Biochemist: The target is a PqqD family protein from Paenibacillus, and its site mixes acidic side chains, hydrophobic helix surfaces and a strand. How does a nanobody cover the greasy parts while satisfying the polar ones?

The target sequence is: MMYKLNARDFGWNKIDEDFVVFTMTDEKYHVFNETAKDLFEFIHVHEGCSIDDINNYFKQNYEIENQEQLSQDIKILLEQMQQIGMLYEIS

The starting nanobody is: DVQLQESGGGLVQAGGSLRLSCAASGSDNSLMNRGWWRQAPGKEREFVARINSSGKTKLADSVKGRFTISIDSAENTLALQMNRLKPEDTAVYYCFANLITIYWGQGTQVTVSS

In silico complex, binder last:
Amino acid sequence: MMYKLNARDFGWNKIDEDFVVFTMTDEKYHVFNETAKDLFEFIHVHEGCSIDDINNYFKQNYEIENQEQLSQDIKILLEQMQQIGMLYEIS
Amino acid sequence: DVQLQESGGGLVQAGGSLRLSCAASGSDNSLMNRGWWRQAPGKEREFVARINSSGKTKLADSVKGRFTISIDSAENTLALQMNRLKPEDTAVYYCFANLITIYWGQGTQVTVSS
């Protein structure tokens, strides 16, 4: 399962400590927390990535005891990014 | 979606303490920032405190040293311990949770009498 950004359907800006994303399909602003920004930047830099790439990145960079919960929570975050139109899934 | 419910507000004398709680239900996520904003009568909503998924906290300058934000792991609830309360702390306190969308509670009234 691969995830890619809909690069033409949103913009972003860093305002003070906030990471603000504007989604063009619904013309809404979203305020990403630092974890959501981190995931976005990972996908952006790698020009798409698999769920395994993402899980491995978070496993190595976040001190979270429950790895099953981490994987589940990452999947929920990805679904939210899909719902606002930033991300699409390629099987 | 996440639903948030505050509790623990009330009337307290200046110098006193209160502990606010915020329970989350629905599709909560361990990666969320959680925290508190407040709104006093006739004023805009202002930031009070937040805690991120790694436990790092930030507090507004006006409450540093008096307020403590924490997550109660036994109850899995967000808490705001408010000590040495002042009349200026009178406000409706809103809890929030945020990942890419901000969810707000309904608010709980805190009134500090002189």
């Amino acid at each position: 399962m691969m995830y890619k950004l809909n690069a033409r359907d949103f913009g972003w800006n860093k305002i003070d400590e906030d990471f603000v994303v504007f989604t063009m399909t619904d013309e809404k602003y979203h305020v990403f927390n630092e974890t959501a920004k981190d995931l976005f930047e990972f996908i952006h830099v790698h020009e798409g990535c698999s769920i395994d790439d993402i899980n491995n990145y978070f496993k190595q960079n976040y001190e979270i005891e429950n790895q099953e919960q981490l994987s589940q929570d990452i999947k929920i975050l990805l679904e939210q990014m899909q719902q606002i139109g930033m991300l699409y899934e390629i099987s | 979606d996440v639903q948030l419910q505050e509790s623990g507000g009330g009337l307290v004398q200046a110098g006193g303490s209160l502990r606010l709680s915020c329970a989350a239900s629905g599709s909560d996520n361990s990666l969320m920032n959680r925290g508190w904003w407040r709104q006093a009568p006739g004023k805009e909503r202002e930031f009070v405190a937040r805690i991120n998924s790694s436990g790092k906290t930030k507090l507004a300058d006006s409450v540093k040293g008096r307020f403590t934000i924490s997550i109660d792991s036994a109850e899995n609830t967000l808490a705001l311990q408010m000590n040495r309360l002042k009349p200026e702390d009178t406000a409706v306190y809103y809890c929030f949770a945020n990942l890419i969308t901000i969810y707000w509670g309904q608010g709980t009234q805190v009134t500090v009498s002189s």

Structural biologist: All structures and outcomes here are computed, not measured. Numbering runs sequentially along each chain, with no antibody scheme. Each variant is compared with the parent sequence, the best design so far.

Biochemist: Binder Ser53, in CDR2, grazes target Thr35. What does Ser53His do?

Structural biologist: It is predicted to improve binding and is carried forward. The ring rests against target Tyr62, probably covering surface that serine cannot reach.

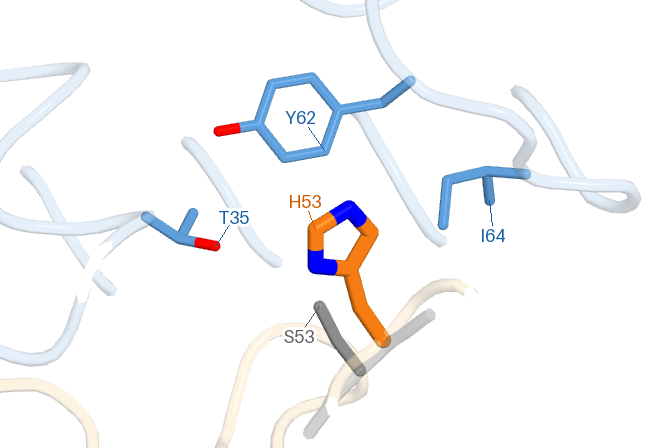
Ser53His near target Thr35, Tyr62 and Ile64, with the old side chain gray, the new orange and target residues blue. In every panel, a dashed line is a polar contact in that particular model; a bond that most other predictions lack is treated as absent in the text.

Biochemist: What about Met32Ile, His53Trp, Leu99Phe and Thr101Ser together? His53 meets target Tyr62, while Met32 and Thr101 skim target Asn33 and Val31. In CDR3, Leu99 touches target Leu77 and pairs backbones with target Asn33.

Structural biologist: Predicted affinity is much lower. Trp53 adds contacts with target Thr35 and Ile64, and Phe99 with target Gln80, so the contacts don't explain the drop.

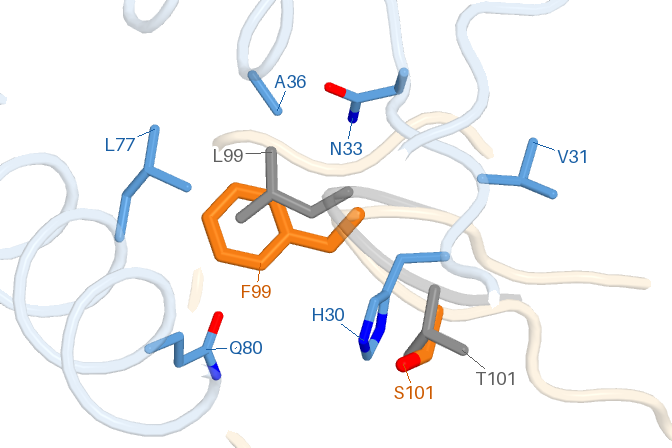
Leu99Phe and Thr101Ser near target His30, Val31, Leu77 and Gln80.

Biochemist: In CDR1, Asn29 lies against target Asp73 and hydrogen-bonds to its backbone. How does Asn29Asp fare?

Structural biologist: It comes out far behind in the prediction. The bond disappears, since aspartate lacks the amide donor, and the neighboring carboxylates probably repel.

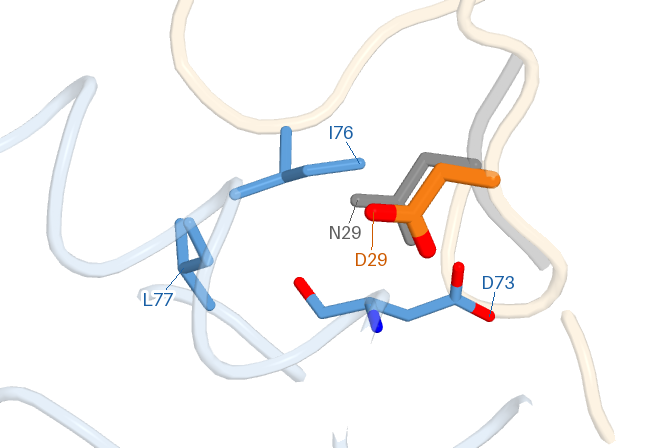
Asn29Asp beside target Asp73.

Biochemist: Consider Leu31Trp, Asn33Leu, Asn98Ile and Leu99Phe. The old side chains respectively touch target Thr35 and Asp73, bond to target Glu34, bond to target Val31's backbone, and touch target Leu77.

Structural biologist: The set is expected to reduce affinity. The aromatics gain hydrophobic contacts, and binder Arg50 gains salt bridges. However, both asparagines' side-chain bonds go, as do bonds from binder Asn52 and the backbone of binder Ser30. Those losses may outweigh the gains.

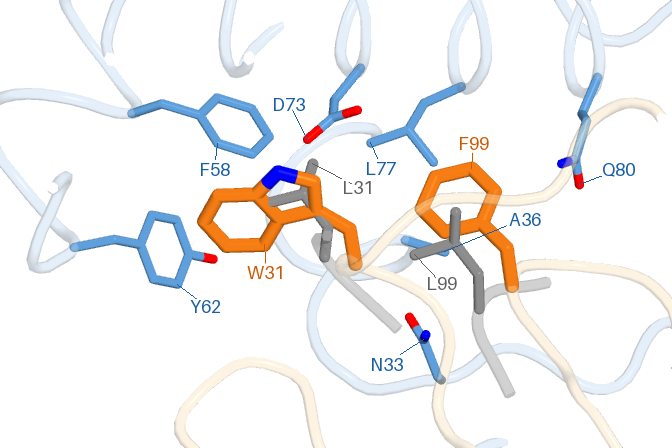
Leu31Trp and Leu99Phe near target Phe58, Tyr62, Asp73 and Leu77.

Biochemist: And Asn98Gln, Leu99Glu, Thr101Met and Ile102Met? This CDR3 stretch contacts target Val31, Asn33 and Leu77.

Structural biologist: They are predicted to impair binding severely, leaving no reliable placement. A charge beside target Leu77 could be costly, but no change is isolated.

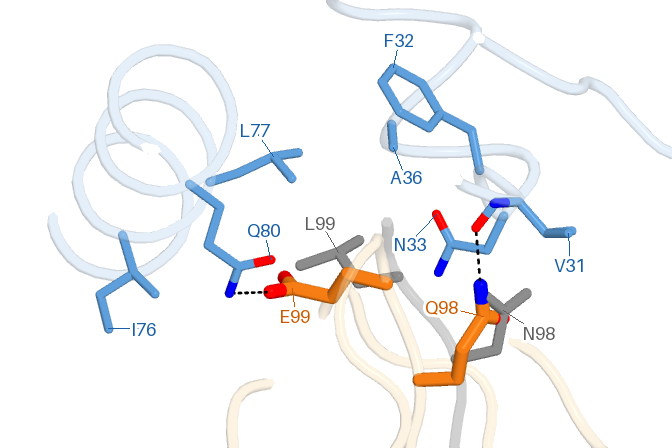
Leu99Glu and Asn98Gln near target Val31, Asn33 and Leu77.

Biochemist: Binder Asn52, in CDR2, hydrogen-bonds to target Glu34. What happens with Asn52Gly?

Structural biologist: Predicted affinity is lower. Glycine hardly reaches the glutamate, and it may also loosen the loop.

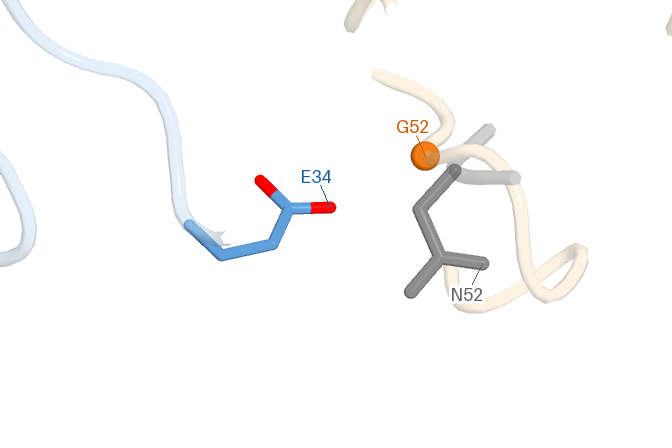
Asn52Gly beside target Glu34.

Biochemist: Ser30, in CDR1, bonds to target Asp73 through both backbone and hydroxyl. What of Ser30Thr?

Structural biologist: Predicted binding is essentially unchanged, and serine stays. Both bonds persist, so the extra methyl seems to add little.

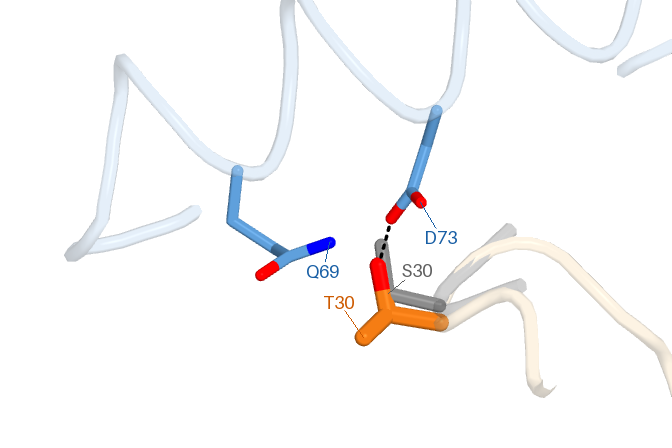
Ser30Thr near target Gln69 and Asp73.

Biochemist: Take Leu31Ser, Lys58Phe, Thr101Pro and Ile102Tyr. Leu31 sits against target Thr35 and Asp73, and Lys58 brushes target Glu17. Ile102 contacts target Val31, as Thr101 does faintly.

Structural biologist: This variant falls far behind in the prediction, with no dependable bound arrangement. Lost leucine packing or a proline-constrained backbone might contribute.

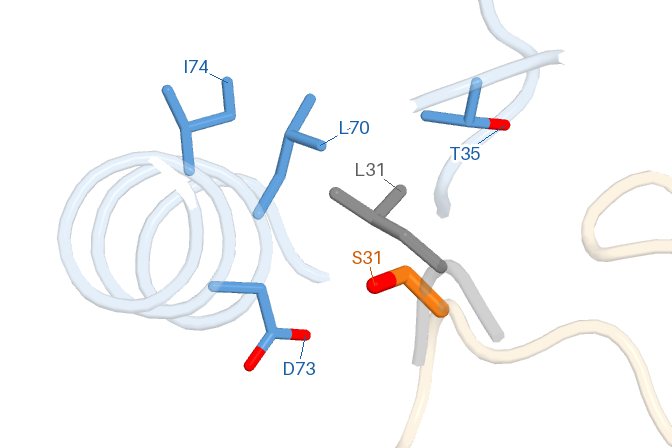
Leu31Ser, overlaid on the parent's pose, near target Thr35, Leu70, Asp73 and Ile74.

Biochemist: What does Asn52Leu do where the binder's amide bonds to target Glu34?

Structural biologist: It is expected to reduce affinity. Leucine touches the glutamate without bonding, while binder Leu31 gains target Ile74. A nonpolar group probably suits that acidic neighbor poorly.

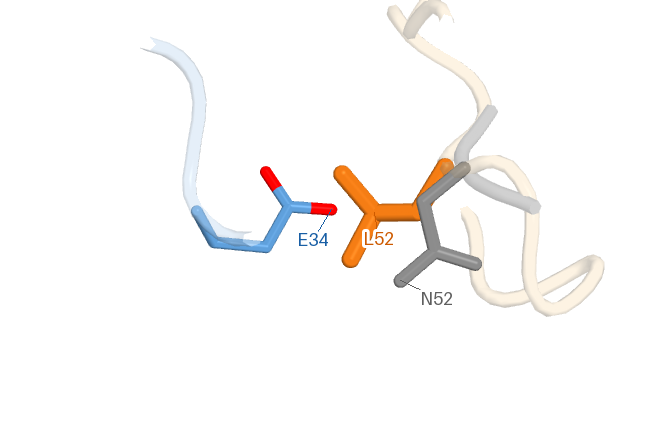
Asn52Leu beside target Glu34.

Biochemist: The binder's own Asn33, in CDR1, touches target Asn33 and bonds to target Glu34. How about Asn33Asp?

Structural biologist: Predicted affinity is higher, and the change joins the parent sequence. Aspartate still touches target Asn33, but binder positions 33 and 52 both lose their bonds to target Glu34. The contacts leave this gain unexplained, though they suggest those bonds are dispensable.

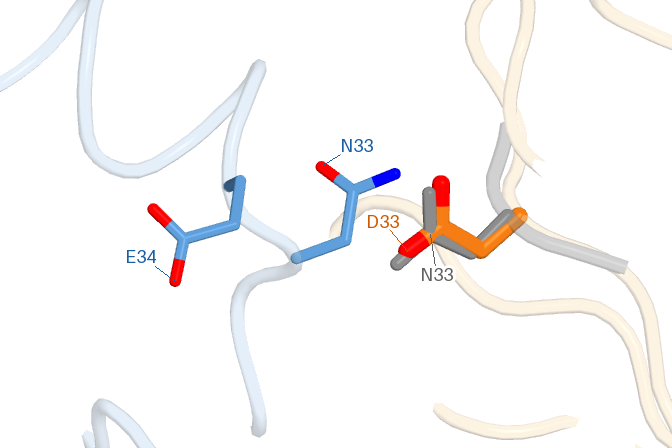
Binder Asn33Asp near target Asn33 and Glu34.

Biochemist: Besides touching target Thr35 and Asp73, Leu31 in CDR1 bonds through its backbone to target Asn33. What about Leu31Asn?

Structural biologist: It is predicted to impair binding sharply, and the complex becomes uncertain. Asparagine is close to leucine in size, which points to polarity as the problem.

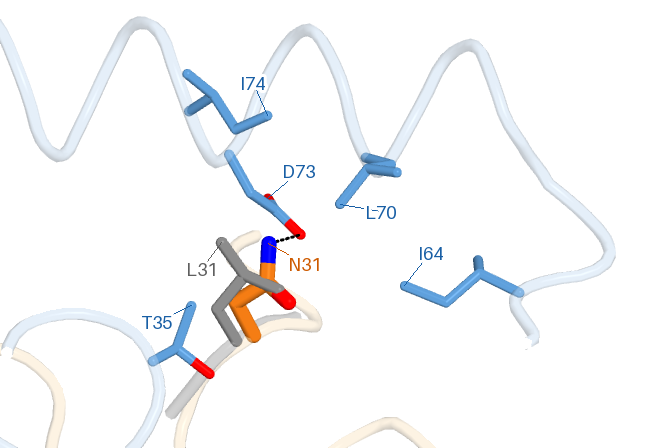
Leu31Asn near target Thr35, Leu70 and Asp73.

Biochemist: Suppose Asn29Asp, Ser30Gln, Leu31Gln and Leu99Ala come together. The first three positions all contact target Asp73, and the fourth target Leu77.

Structural biologist: Predicted affinity is far lower, with no trustworthy pose. Asn29Asp is costly alone, but the others may contribute.

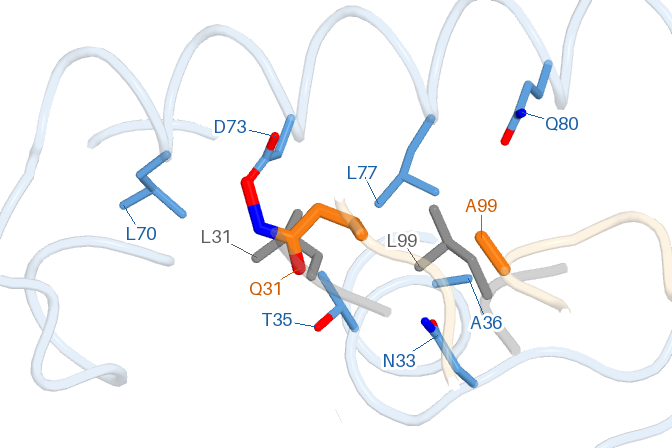
Leu31Gln and Leu99Ala near target Thr35, Asp73 and Leu77.

Biochemist: And Leu31Asp, replacing the leucine against target Thr35 and Asp73?

Structural biologist: That is expected to reduce affinity greatly. No convincing pose emerges, plausibly because it puts an acid beside another acid in partly hydrophobic surroundings.

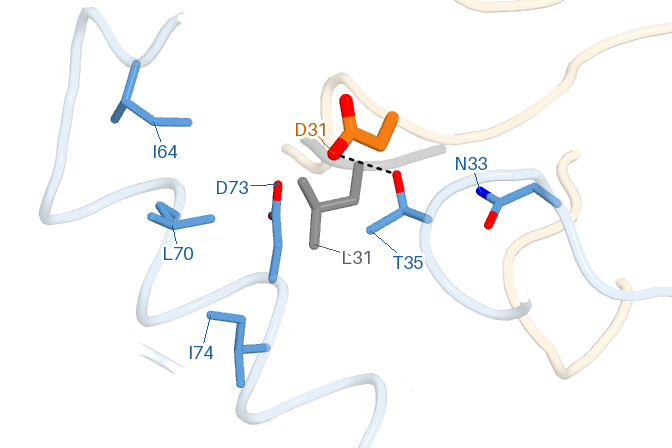
Leu31Asp near target Thr35, Asp73 and Ile74.

Biochemist: How does Leu31Thr do against those same target residues?

Structural biologist: It comes out behind in the prediction. Threonine keeps the backbone bond and the contact with target Thr35 but loses target Asp73, probably because it is shorter.

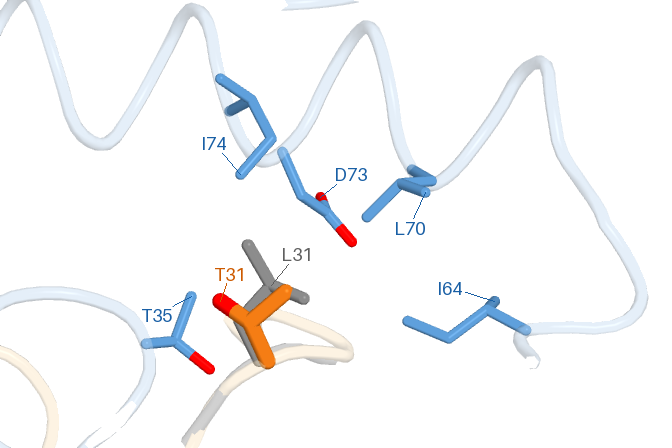
Leu31Thr near target Thr35, Leu70 and Asp73.

Biochemist: And Leu31Gln alone, in that same spot?

Structural biologist: Predicted affinity is lower. Glutamine adds a hydrogen bond to target Thr35 but also loses target Asp73. A polar bond apparently cannot replace leucine's fit.

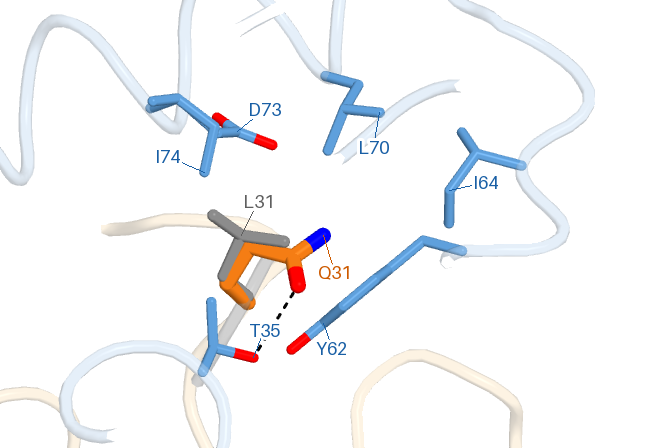
Leu31Gln near target Thr35, Tyr62 and Asp73.

Biochemist: What about Asn29Phe, where the binder's amide bonds to target Asp73's backbone?

Structural biologist: It is predicted to impair binding. The ring finds no lasting contact, so the lost bond probably goes uncompensated.

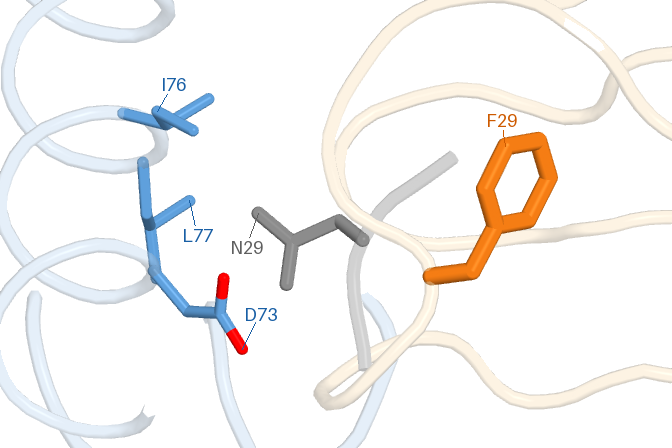
Asn29Phe near target Asp73, Ile76 and Leu77.

Biochemist: Consider Leu31Ala, Asn98Asp, Leu99Tyr and Ile100Leu. The first three positions bond through their backbones to target Asn33. Ile100 pairs backbones with target Val31 and touches target Phe32, Gln80 and Ile84.

Structural biologist: The prediction puts this variant far behind, without a settled pose. Shrinking binder Leu31 and removing Asn98's amide donor are plausible causes, but their effects can't be separated.

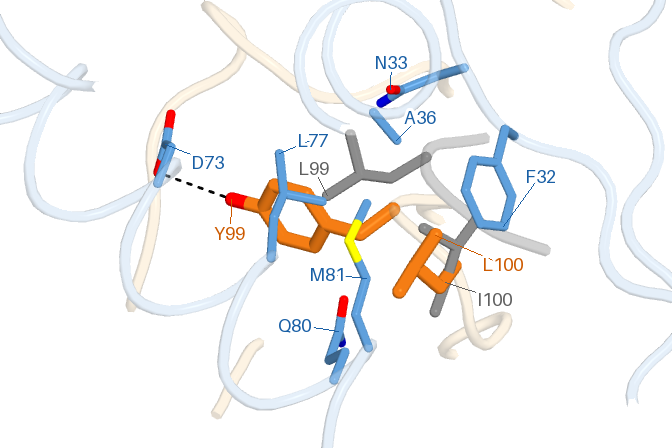
Ile100Leu and Leu99Tyr near target Phe32, Leu77 and Gln80.

Biochemist: What about Asp28Ile, His53Gly, Ser54Phe and Thr101Asp? Asp28 and Ser54 have no stable contacts, His53 touches target Tyr62 and Ile64, and Thr101 now pairs backbones with target Val31.

Structural biologist: Together they are expected to enhance affinity, and all are kept. Phe54 covers target Thr35, Tyr62 and Ile64, seemingly taking over from the histidine. Asp101 bonds to target His30 in place of the backbone pairing. Ile28 and Gly53 make no persistent contact, and Ile100 loses target Ile84. No single change can take the credit.

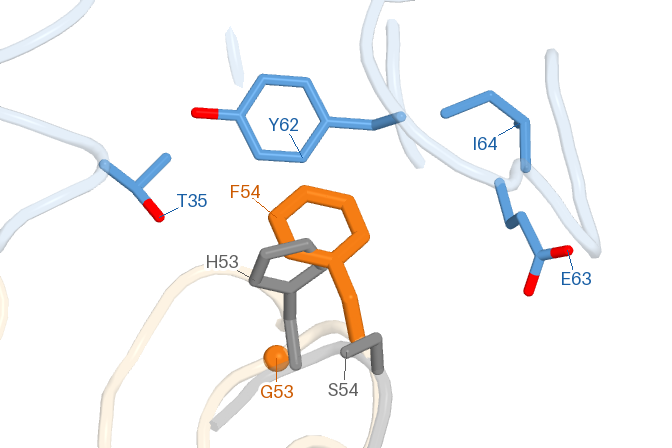
Ser54Phe and His53Gly near target Thr35, Tyr62 and Ile64.

Biochemist: Which design is best overall?

Structural biologist: That variant, whose predicted affinity is much higher than the starting design's, with a confidently modelled interface. It carries Asp28Ile, Asn33Asp, Ser53Gly, Ser54Phe and Thr101Asp.

Its sequence is: DVQLQESGGGLVQAGGSLRLSCAASGSINSLMDRGWWRQAPGKEREFVARINGFGKTKLADSVKGRFTISIDSAENTLALQMNRLKPEDTAVYYCFANLIDIYWGQGTQVTVSS

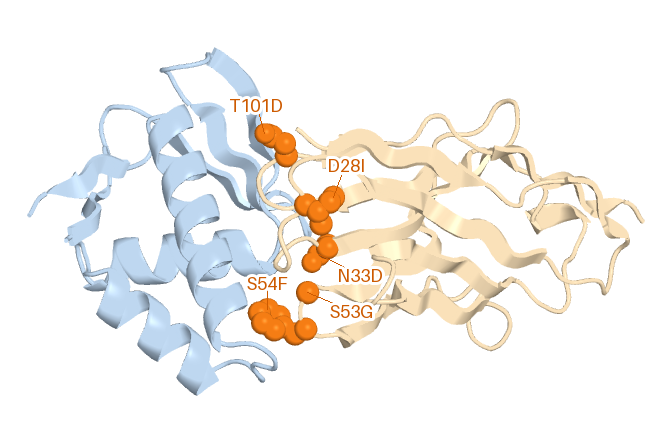
The final complex, with the target pale blue, the binder pale orange and side chains that differ from the start as orange spheres.

Biochemist: So what does this target want from a binder?

Structural biologist: In CDR1, the predictions favor an amide at 29 and a small hydroxyl residue at 30, both bonding to target Asp73. They also favor leucine at 31, against target Thr35, Asp73 and Ile74, and aspartate at 33, for unclear reasons. In CDR2, they favor a ring reaching target Tyr62, from His53 or, alongside other changes, Phe54.

In CDR3, the favored designs keep Asn98 and backbone bonds to target Val31 and Asn33, with aliphatic residues at 99, 100 and 102 covering target Leu77, Phe32 and Val31. That evidence comes only from combined changes, so it is less certain.

The predictions disfavor acids near target Asp73, polar replacements at binder position 31, phenylalanine at 29, and glycine or leucine at 52. Extra contacts alone do not guarantee better predicted binding.